The target is a PilZ domain-containing protein from Oxalobacteraceae.

Target sequence: MTALAFLKSTVVERKFPRYIFRRRAVMTVGSTTIHVKTLDVSEHGFGVVAGEPVKIGKTCSLALNGLVGERIIQQVFSCEIVYCILVGVDGFRIGLNIHNAVVDSPKQRLQKIIANCSPSFA

Starting minibinder: GETEEERRRRNRRVRDRSSVELEEVVDENGNEAVDVTLRQEYEMTDEEESIRIRPSGRFRIYRSDPEGMRFLRYLRAWRRVLEEQAREARQ

A model of the two together, with the target as the first chain:
Amino acid sequence: MTALAFLKSTVVERKFPRYIFRRRAVMTVGSTTIHVKTLDVSEHGFGVVAGEPVKIGKTCSLALNGLVGERIIQQVFSCEIVYCILVGVDGFRIGLNIHNAVVDSPKQRLQKIIANCSPSFA
Amino acid sequence: GETEEERRRRNRRVRDRSSVELEEVVDENGNEAVDVTLRQEYEMTDEEESIRIRPSGRFRIYRSDPEGMRFLRYLRAWRRVLEEQAREARQ
Repeated sequence: MTALAFLKSTVVERKFPRYIFRRRAVMTVGSTTIHVKTLDVSEHGFGVVAGEPVKIGKTCSLALNGLVGERIIQQVFSCEIVYCILVGVDGFRIGLNIHNAVVDSPKQRLQKIIANCSPSFA
Repeated sequence: GETEEERRRRNRRVRDRSSVELEEVVDENGNEAVDVTLRQEYEMTDEEESIRIRPSGRFRIYRSDPEGMRFLRYLRAWRRVLEEQAREARQ
């Protein structure tokens, strides 16, 4: 009986569409820098995976490259950590909701990323 | 008024009673291992999604298992974070 079989019983219900979005990214929580990989994106934020856990409710920044038209531009989002769950050998699945702001139009930048993604049906 | 983000945070419901217990052991053949008692009891509901995680179990990770030892590293890190969260909640 392996530890991995134990972790398969996770139930997630989605209320908004999610899109496949896989990029290497850097998450900064306070003074700590964590390398992560994004898994999906929605109109509210990102799902990422990391080799380190984080505290729920903390503010962080997420830095990644995204397409703006035909150019790859580094994007930085201010986020809140909504969940952190252990998913197995891949480490921790972390949910991030972006903070909206009048300056820098983070919701609009997020929508441009989504426009280049395929829906996730899983 | 209240921003959309503030309303979502106000309406978010979270319950986290997750825990990790680790015990160093040696079996009857002299093999070193760690007995893990893992409880992932996390529930969150907001406007975007509903997450419910309920796996609980006890298993053994042998030091001769490289994949198991990588997983143990995650478990130790998680235990530390969960203990810090619990300490902060008491304040």

All structures and binding outcomes described here are computed predictions, not measurements.

## Mutant 1: I53N, S56N

In the binder's fourth strand, Ile53 rests against target Ile85 and Ser56 grazes target Phe6. The mutant's predicted grip neither tightens nor loosens, so the starting design remains the reference. Asn53 hydrogen-bonds to target Ser9 and Thr10, perhaps offsetting the lost hydrophobic contact, while Asn56 stays peripheral.

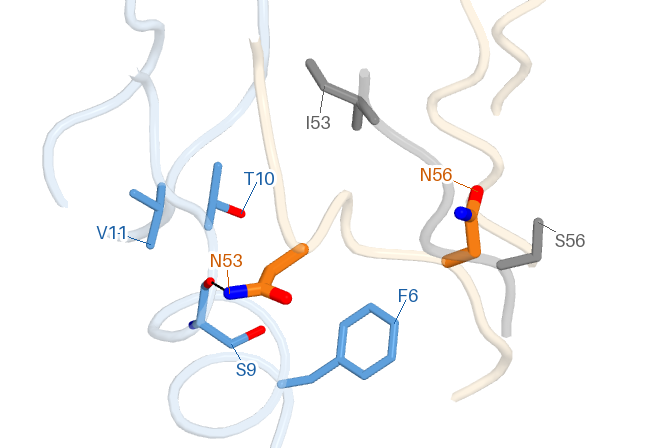
I53N and S56N near target Phe6, Ser9 and Thr10, with the old binder overlaid on the new pose (old side chains gray, new orange, target blue). Only one of the repeated predictions is pictured each time, with dashes for its possible hydrogen bonds; a bond that most other predictions lack is treated as absent in the text.

## Mutant 2: I51E, Y74W

Strand residue Ile51 contacts target Val12 and Tyr83. Tyr74, in the second helix, lies against target Gly51, Leu86, Val89, Gly91 and Phe92 and hydrogen-bonds to the Val89 backbone. Predicted affinity turns out lower, and both substitutions are dropped. Trp74 keeps most of the packing, shifting its hydrogen bond to target Gly51. Glu51 displaces binder Glu49 as the partner of target Arg14, so it may sacrifice hydrophobic packing without adding a salt bridge.

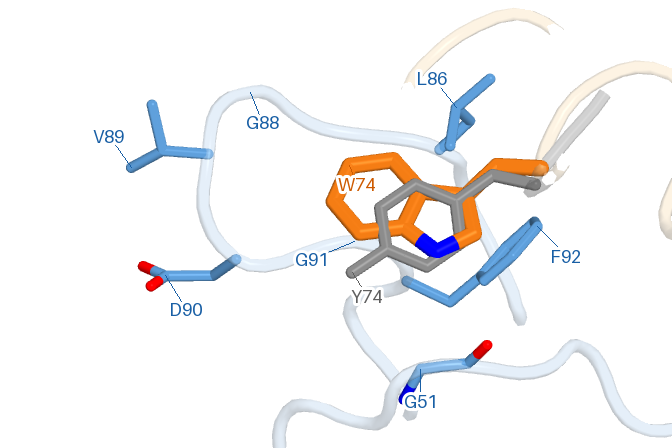
Y74W among target Gly51, Leu86, Val89 and Phe92.

## Mutant 3: E47N, V81D, E88M

Loop residue Glu47 brushes target Lys15. In the second helix, Val81 contacts target Pro53 and Lys55, and Glu88 pairs with that lysine. The substitutions likely disfavor complex formation and are discarded. Asn47 remains marginal. Asp81 bridges to Lys55, but binder Met88 and Glu84 no longer engage it. Placing a charge against the nonpolar Pro53 may also be costly.

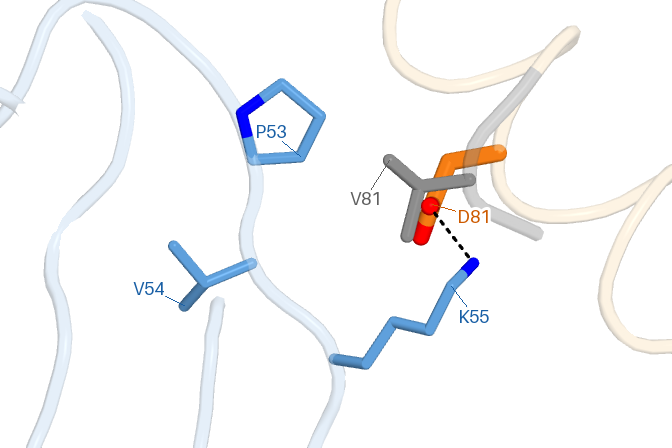
V81D beside target Pro53, Val54 and Lys55.

## Mutant 4: E49D, I53F, E84K

Strand residue Glu49 and helix residue Glu84 form salt bridges with target Arg14 and Lys55, respectively, and Ile53 touches target Ile85. As far as predicted binding goes, the combination is neutral, and the reference stands. Asp49 and Lys84 find no stable partners, while Phe53 spans target Thr10 and Ile85. Either the bridges contribute little or the added packing compensates.

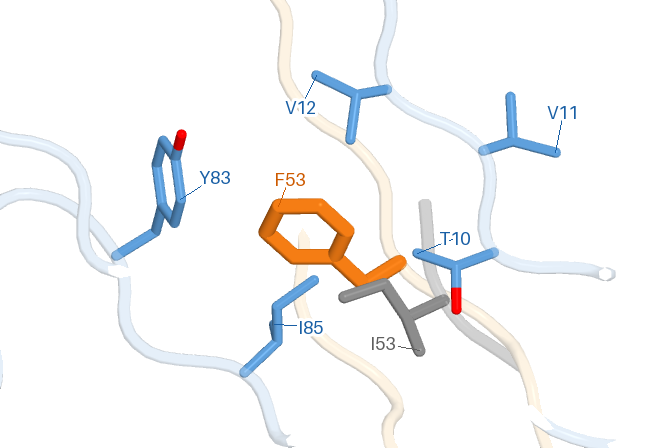
I53F near target Thr10, Val12 and Ile85.

## Mutant 5: R8L, R9H

In the first helix, Arg8 skims target His44 and Asn97, and Arg9 pairs with target Glu80. The modelled grip is about the same, and neither substitution is kept. Both new side chains lack lasting contacts. The Arg9 bridge may be dispensable because binder Arg12 also pairs with Glu80.

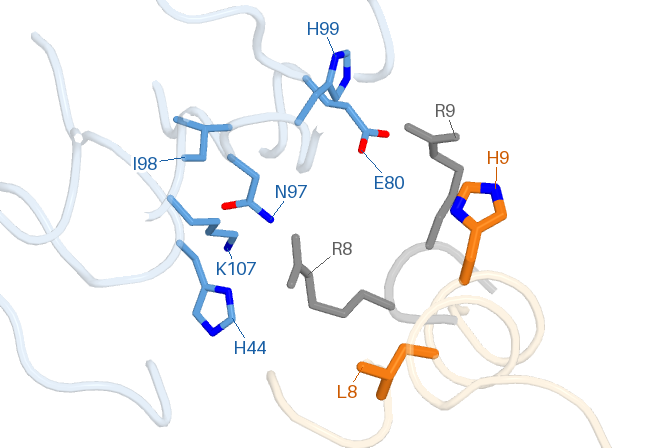
R8L and R9H near target His44, Glu80 and Asn97.

## Mutant 6: I53Y, E67R, F71Y

Ile53 meets target Ile85. In the second helix, Glu67 leans on target Val89, and Phe71 on target Ala3, Leu7, Leu86 and Gly88. Computed affinity is essentially unchanged, as is the reference. Tyr53 adds packing on target Thr10 and a hydrogen bond to the Leu86 backbone. Arg67 only grazes Val89, and Tyr71 exchanges Ala3 and Leu7 for target Met1. Gains and losses plausibly cancel.

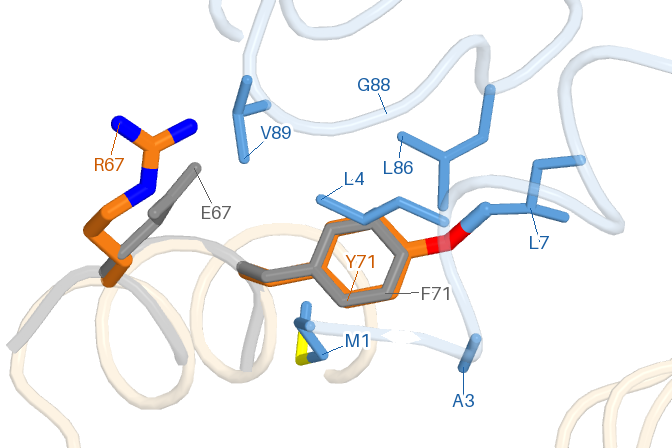
F71Y and E67R near target Met1, Leu86, Gly88 and Val89.

## Mutant 7: T45D, E48L

Thr45, in the third strand, lightly touches target Lys15, and loop residue Glu48 lies against target Phe16 and His44. The pair likely leaves complex formation unaffected and is not retained. Asp45 has no stable partner. Leu48 keeps both contacts and adds target Asn97, suggesting that this site does not require a charge.

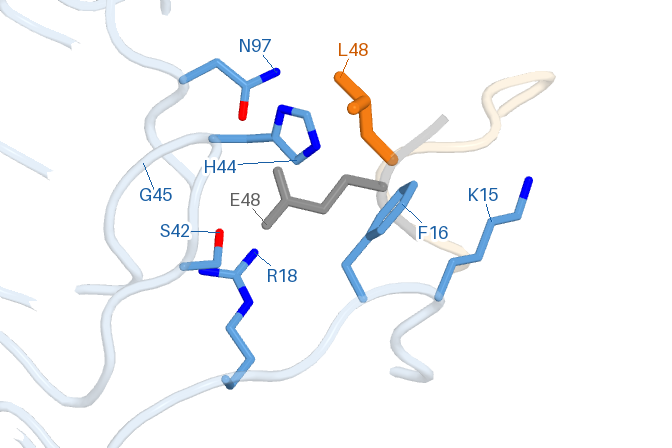
E48L beside target Phe16, His44 and Asn97.

## Mutant 8: Q40L, E84L

Gln40, in the third strand, hydrogen-bonds to the backbone of target Leu86, while Glu84 packs and pairs with target Lys55. For predicted binding, these substitutions are detrimental, and they are dropped. Leu40 touches target Phe6 and Leu84 still meets Lys55, but neither can form the polar bond. Since mutant 4 tolerates losing the Glu84 bridge, the missing Gln40 bond is the likelier cause.

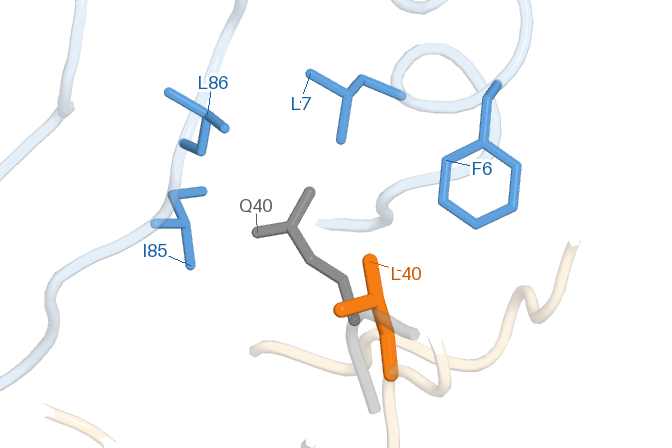
Q40L near target Phe6, Ile85 and Leu86.

## Mutant 9: E48D, S50T

Glu48 contacts target Phe16 and His44, and strand residue Ser50 just reaches target Glu13. The predicted grip holds roughly steady, and the reference stays. Asp48 preserves the packing, and the two new residues form backbone-to-backbone hydrogen bonds with target Lys15 and Glu13, respectively. These may merely replace bonds to water.

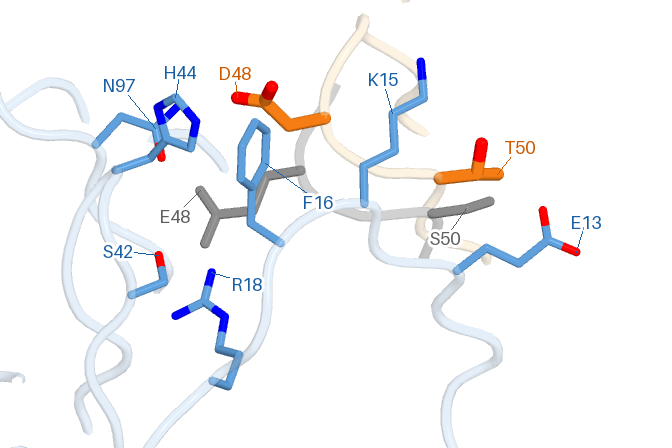
E48D and S50T near target Glu13, Lys15, Phe16 and His44.

## Mutant 10: E5K, P55V, A77F

Glu5, in the first helix, contacts target His99 and hydrogen-bonds to the Asn100 backbone. Strand residue Pro55 rests on target Phe6, and helix residue Ala77 on target Pro53. Modelled affinity falls, and the mutant is set aside. Lys5 keeps only His99, Val55 leaves Phe6, and Phe77 gains no partner despite its bulk. Binder Leu38 and Phe71 also lose contacts with the target's N-terminal helix, suggesting poorer seating there.

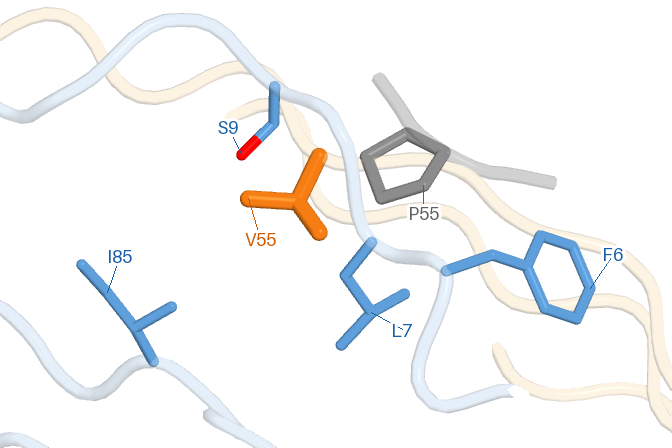
P55V near target Phe6, Leu7, Ser9 and Ile85.

## Mutant 11: L38I, L75M

Leu38, in the third strand, contacts target Phe6, and Leu75, in the second helix, contacts target Leu86. The changes are expected to disfavor complex formation and are not kept. Both new residues retain their partners, but binder Gln40 loses its hydrogen bond to Leu86, as in mutant 8. Altered side-chain shapes may disturb that bond indirectly.

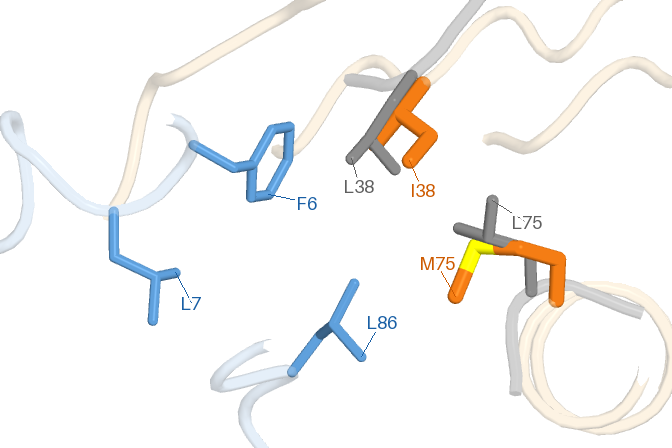
L38I and L75M beside target Phe6, Leu7 and Leu86.

## Mutant 12: E49D, F71M

Glu49 pairs with target Arg14, and Phe71 covers target Ala3, Leu7, Leu86 and Gly88. In terms of predicted binding, the pair is beneficial, and this mutant becomes the reference. Asp49 bridges to target Arg14 and Arg18. Met71 gives up Ala3 but gains target Leu4 and Val89, perhaps because a flexible chain fits this nonpolar patch better than a ring. Asp49 makes no stable contact in mutant 4, so its role depends on context, and neither substitution can be credited alone.

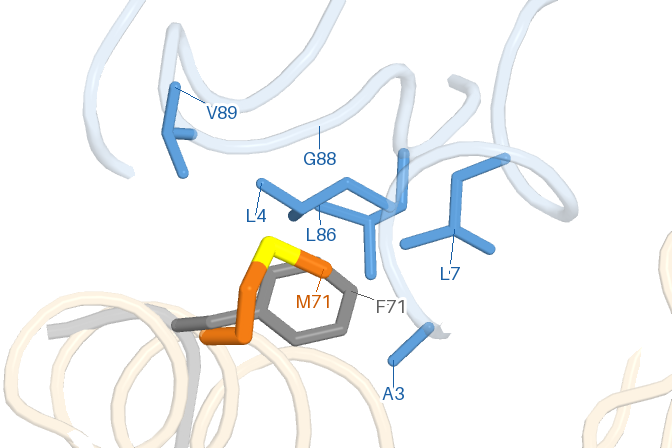
F71M among target Leu4, Leu7, Leu86, Gly88 and Val89.

## Mutant 13: S50D, P55I, W78Y

In the new reference, Ser50 brushes target Glu13 and Arg14, Pro55 has no persistent contact, and helix residue Trp78 lies against target Pro53, Cys84 and Phe92. The predicted grip tightens, and all three substitutions enter the reference. Asp50 contacts target Lys15, and Ile55 reaches target Phe6 and Thr10, which the shorter valine of mutant 10 does not. Tyr78 packs against target Leu86 and Phe92 and hydrogen-bonds to the Cys84 backbone. Better packing and this polar anchor may both contribute.

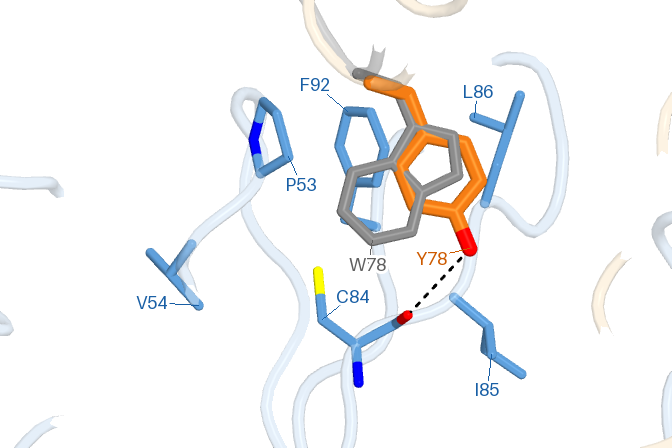
W78Y beside target Cys84, Leu86 and Phe92.

## Mutant 14: Y42F, E48L, R70D

Strand residue Tyr42 contacts target Ile56, Val82 and Tyr83 and hydrogen-bonds to the Val82 backbone. Glu48 hydrogen-bonds to target His44, and helix residue Arg70 grazes target Val89. Predicted affinity turns out about the same, so the reference is retained. Phe42 keeps Ile56 and Tyr83, Leu48 packs against target Phe16 and His44, and Asp70 lacks a partner. The lost side-chain hydrogen bonds appear dispensable, or are offset by new backbone bonds to target Glu13 and Lys15.

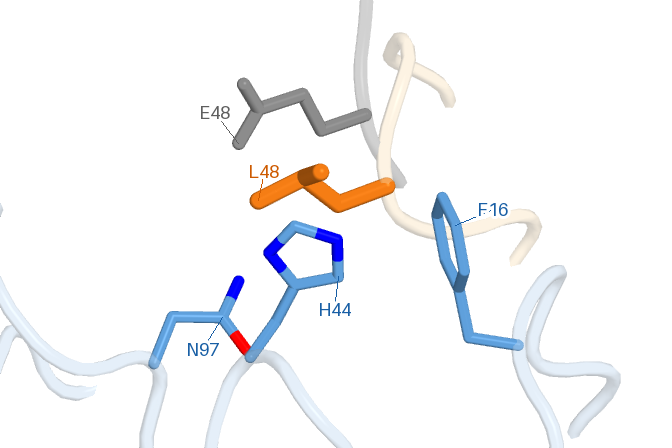
E48L near target Phe16, His44 and Asn97.

## Mutant 15: E48M, I51H, V81L

Glu48 engages target His44, Ile51 contacts target Arg14, Val82 and Tyr83, and Val81 meets target Pro53 and Lys55. The combination likely disfavors complex formation and is discarded. Leu81 adds target Val54, but Met48 and His51 make only glancing contacts, and binder Asp49 loses its bridge to Arg14. As in mutant 2, a polar residue at position 51 may undo useful packing.

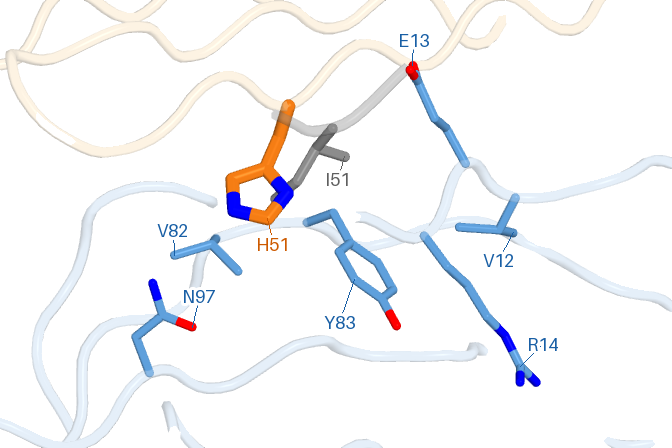
I51H near target Arg14, Val82 and Tyr83.

## Mutant 16: E48T, D50R, E88D

Glu48 bonds to target His44, Asp50 touches target Lys15, and Glu88 pairs with target Lys55. As far as modelled binding goes, the set is neutral and is not adopted. Thr48 and Arg50 form backbone hydrogen bonds with target Lys15 and Glu13, and Asp88 keeps the salt bridge. The new bonds may balance the loss of binder Asp49's links to target Arg14 and Asn97.

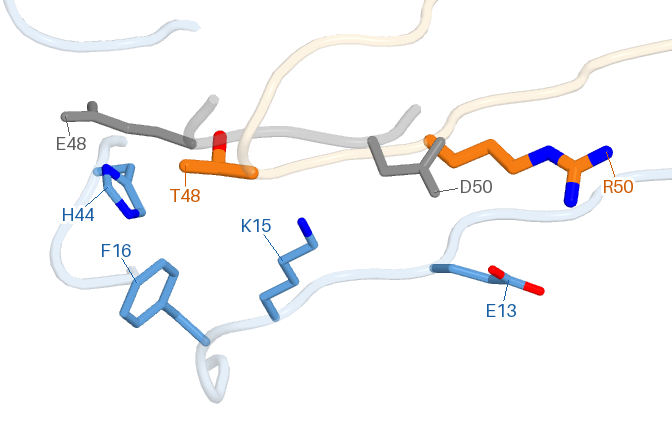
E48T and D50R near target Glu13, Lys15, Phe16 and His44.

## Final design and target preferences

The best design is mutant 13, which carries E49D, S50D, P55I, F71M and W78Y. It is predicted to bind far better than the starting design, with a confidently modelled interface.

Final sequence: GETEEERRRRNRRVRDRSSVELEEVVDENGNEAVDVTLRQEYEMTDEEDDIRIRISGRFRIYRSDPEGMRMLRYLRAYRRVLEEQAREARQ

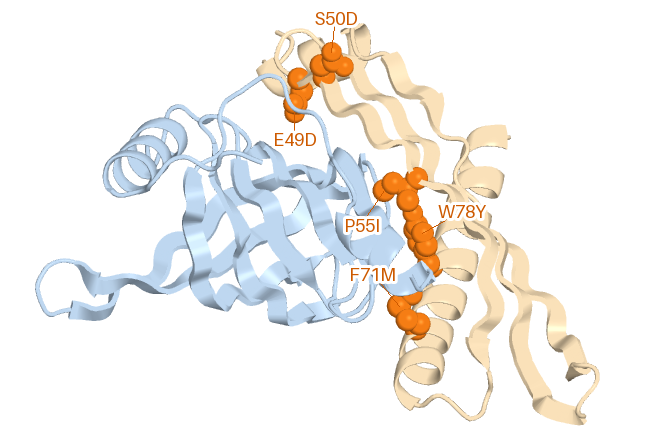
The final complex, with the target pale blue, the binder pale orange and side chains differing from the start as orange spheres.

The predictions favor nonpolar coverage of the target's N-terminal helix and its Val82–Phe92 segment, secured by hydrogen bonds to the backbone. On the binder, this means Ile51 against target Val82 and Tyr83, Ile55 against Phe6, Met71 against Leu4 and Val89, and Leu38 and Leu75 left as they are. Binder Gln40, Tyr74 and Tyr78 bond to the backbones of target Leu86, Val89 and Cys84, respectively. At the edges, the favored design places acids near target Arg14 and Lys55 and arginines near Glu80, although individual salt bridges can be spared.

Binder positions 48, 50 and 53 accept varied side chains. The predictions argue against polar residues at position 51, replacing Val81, and anything that breaks the Gln40 hydrogen bond. Because every mutant combines substitutions, these assignments remain inferences.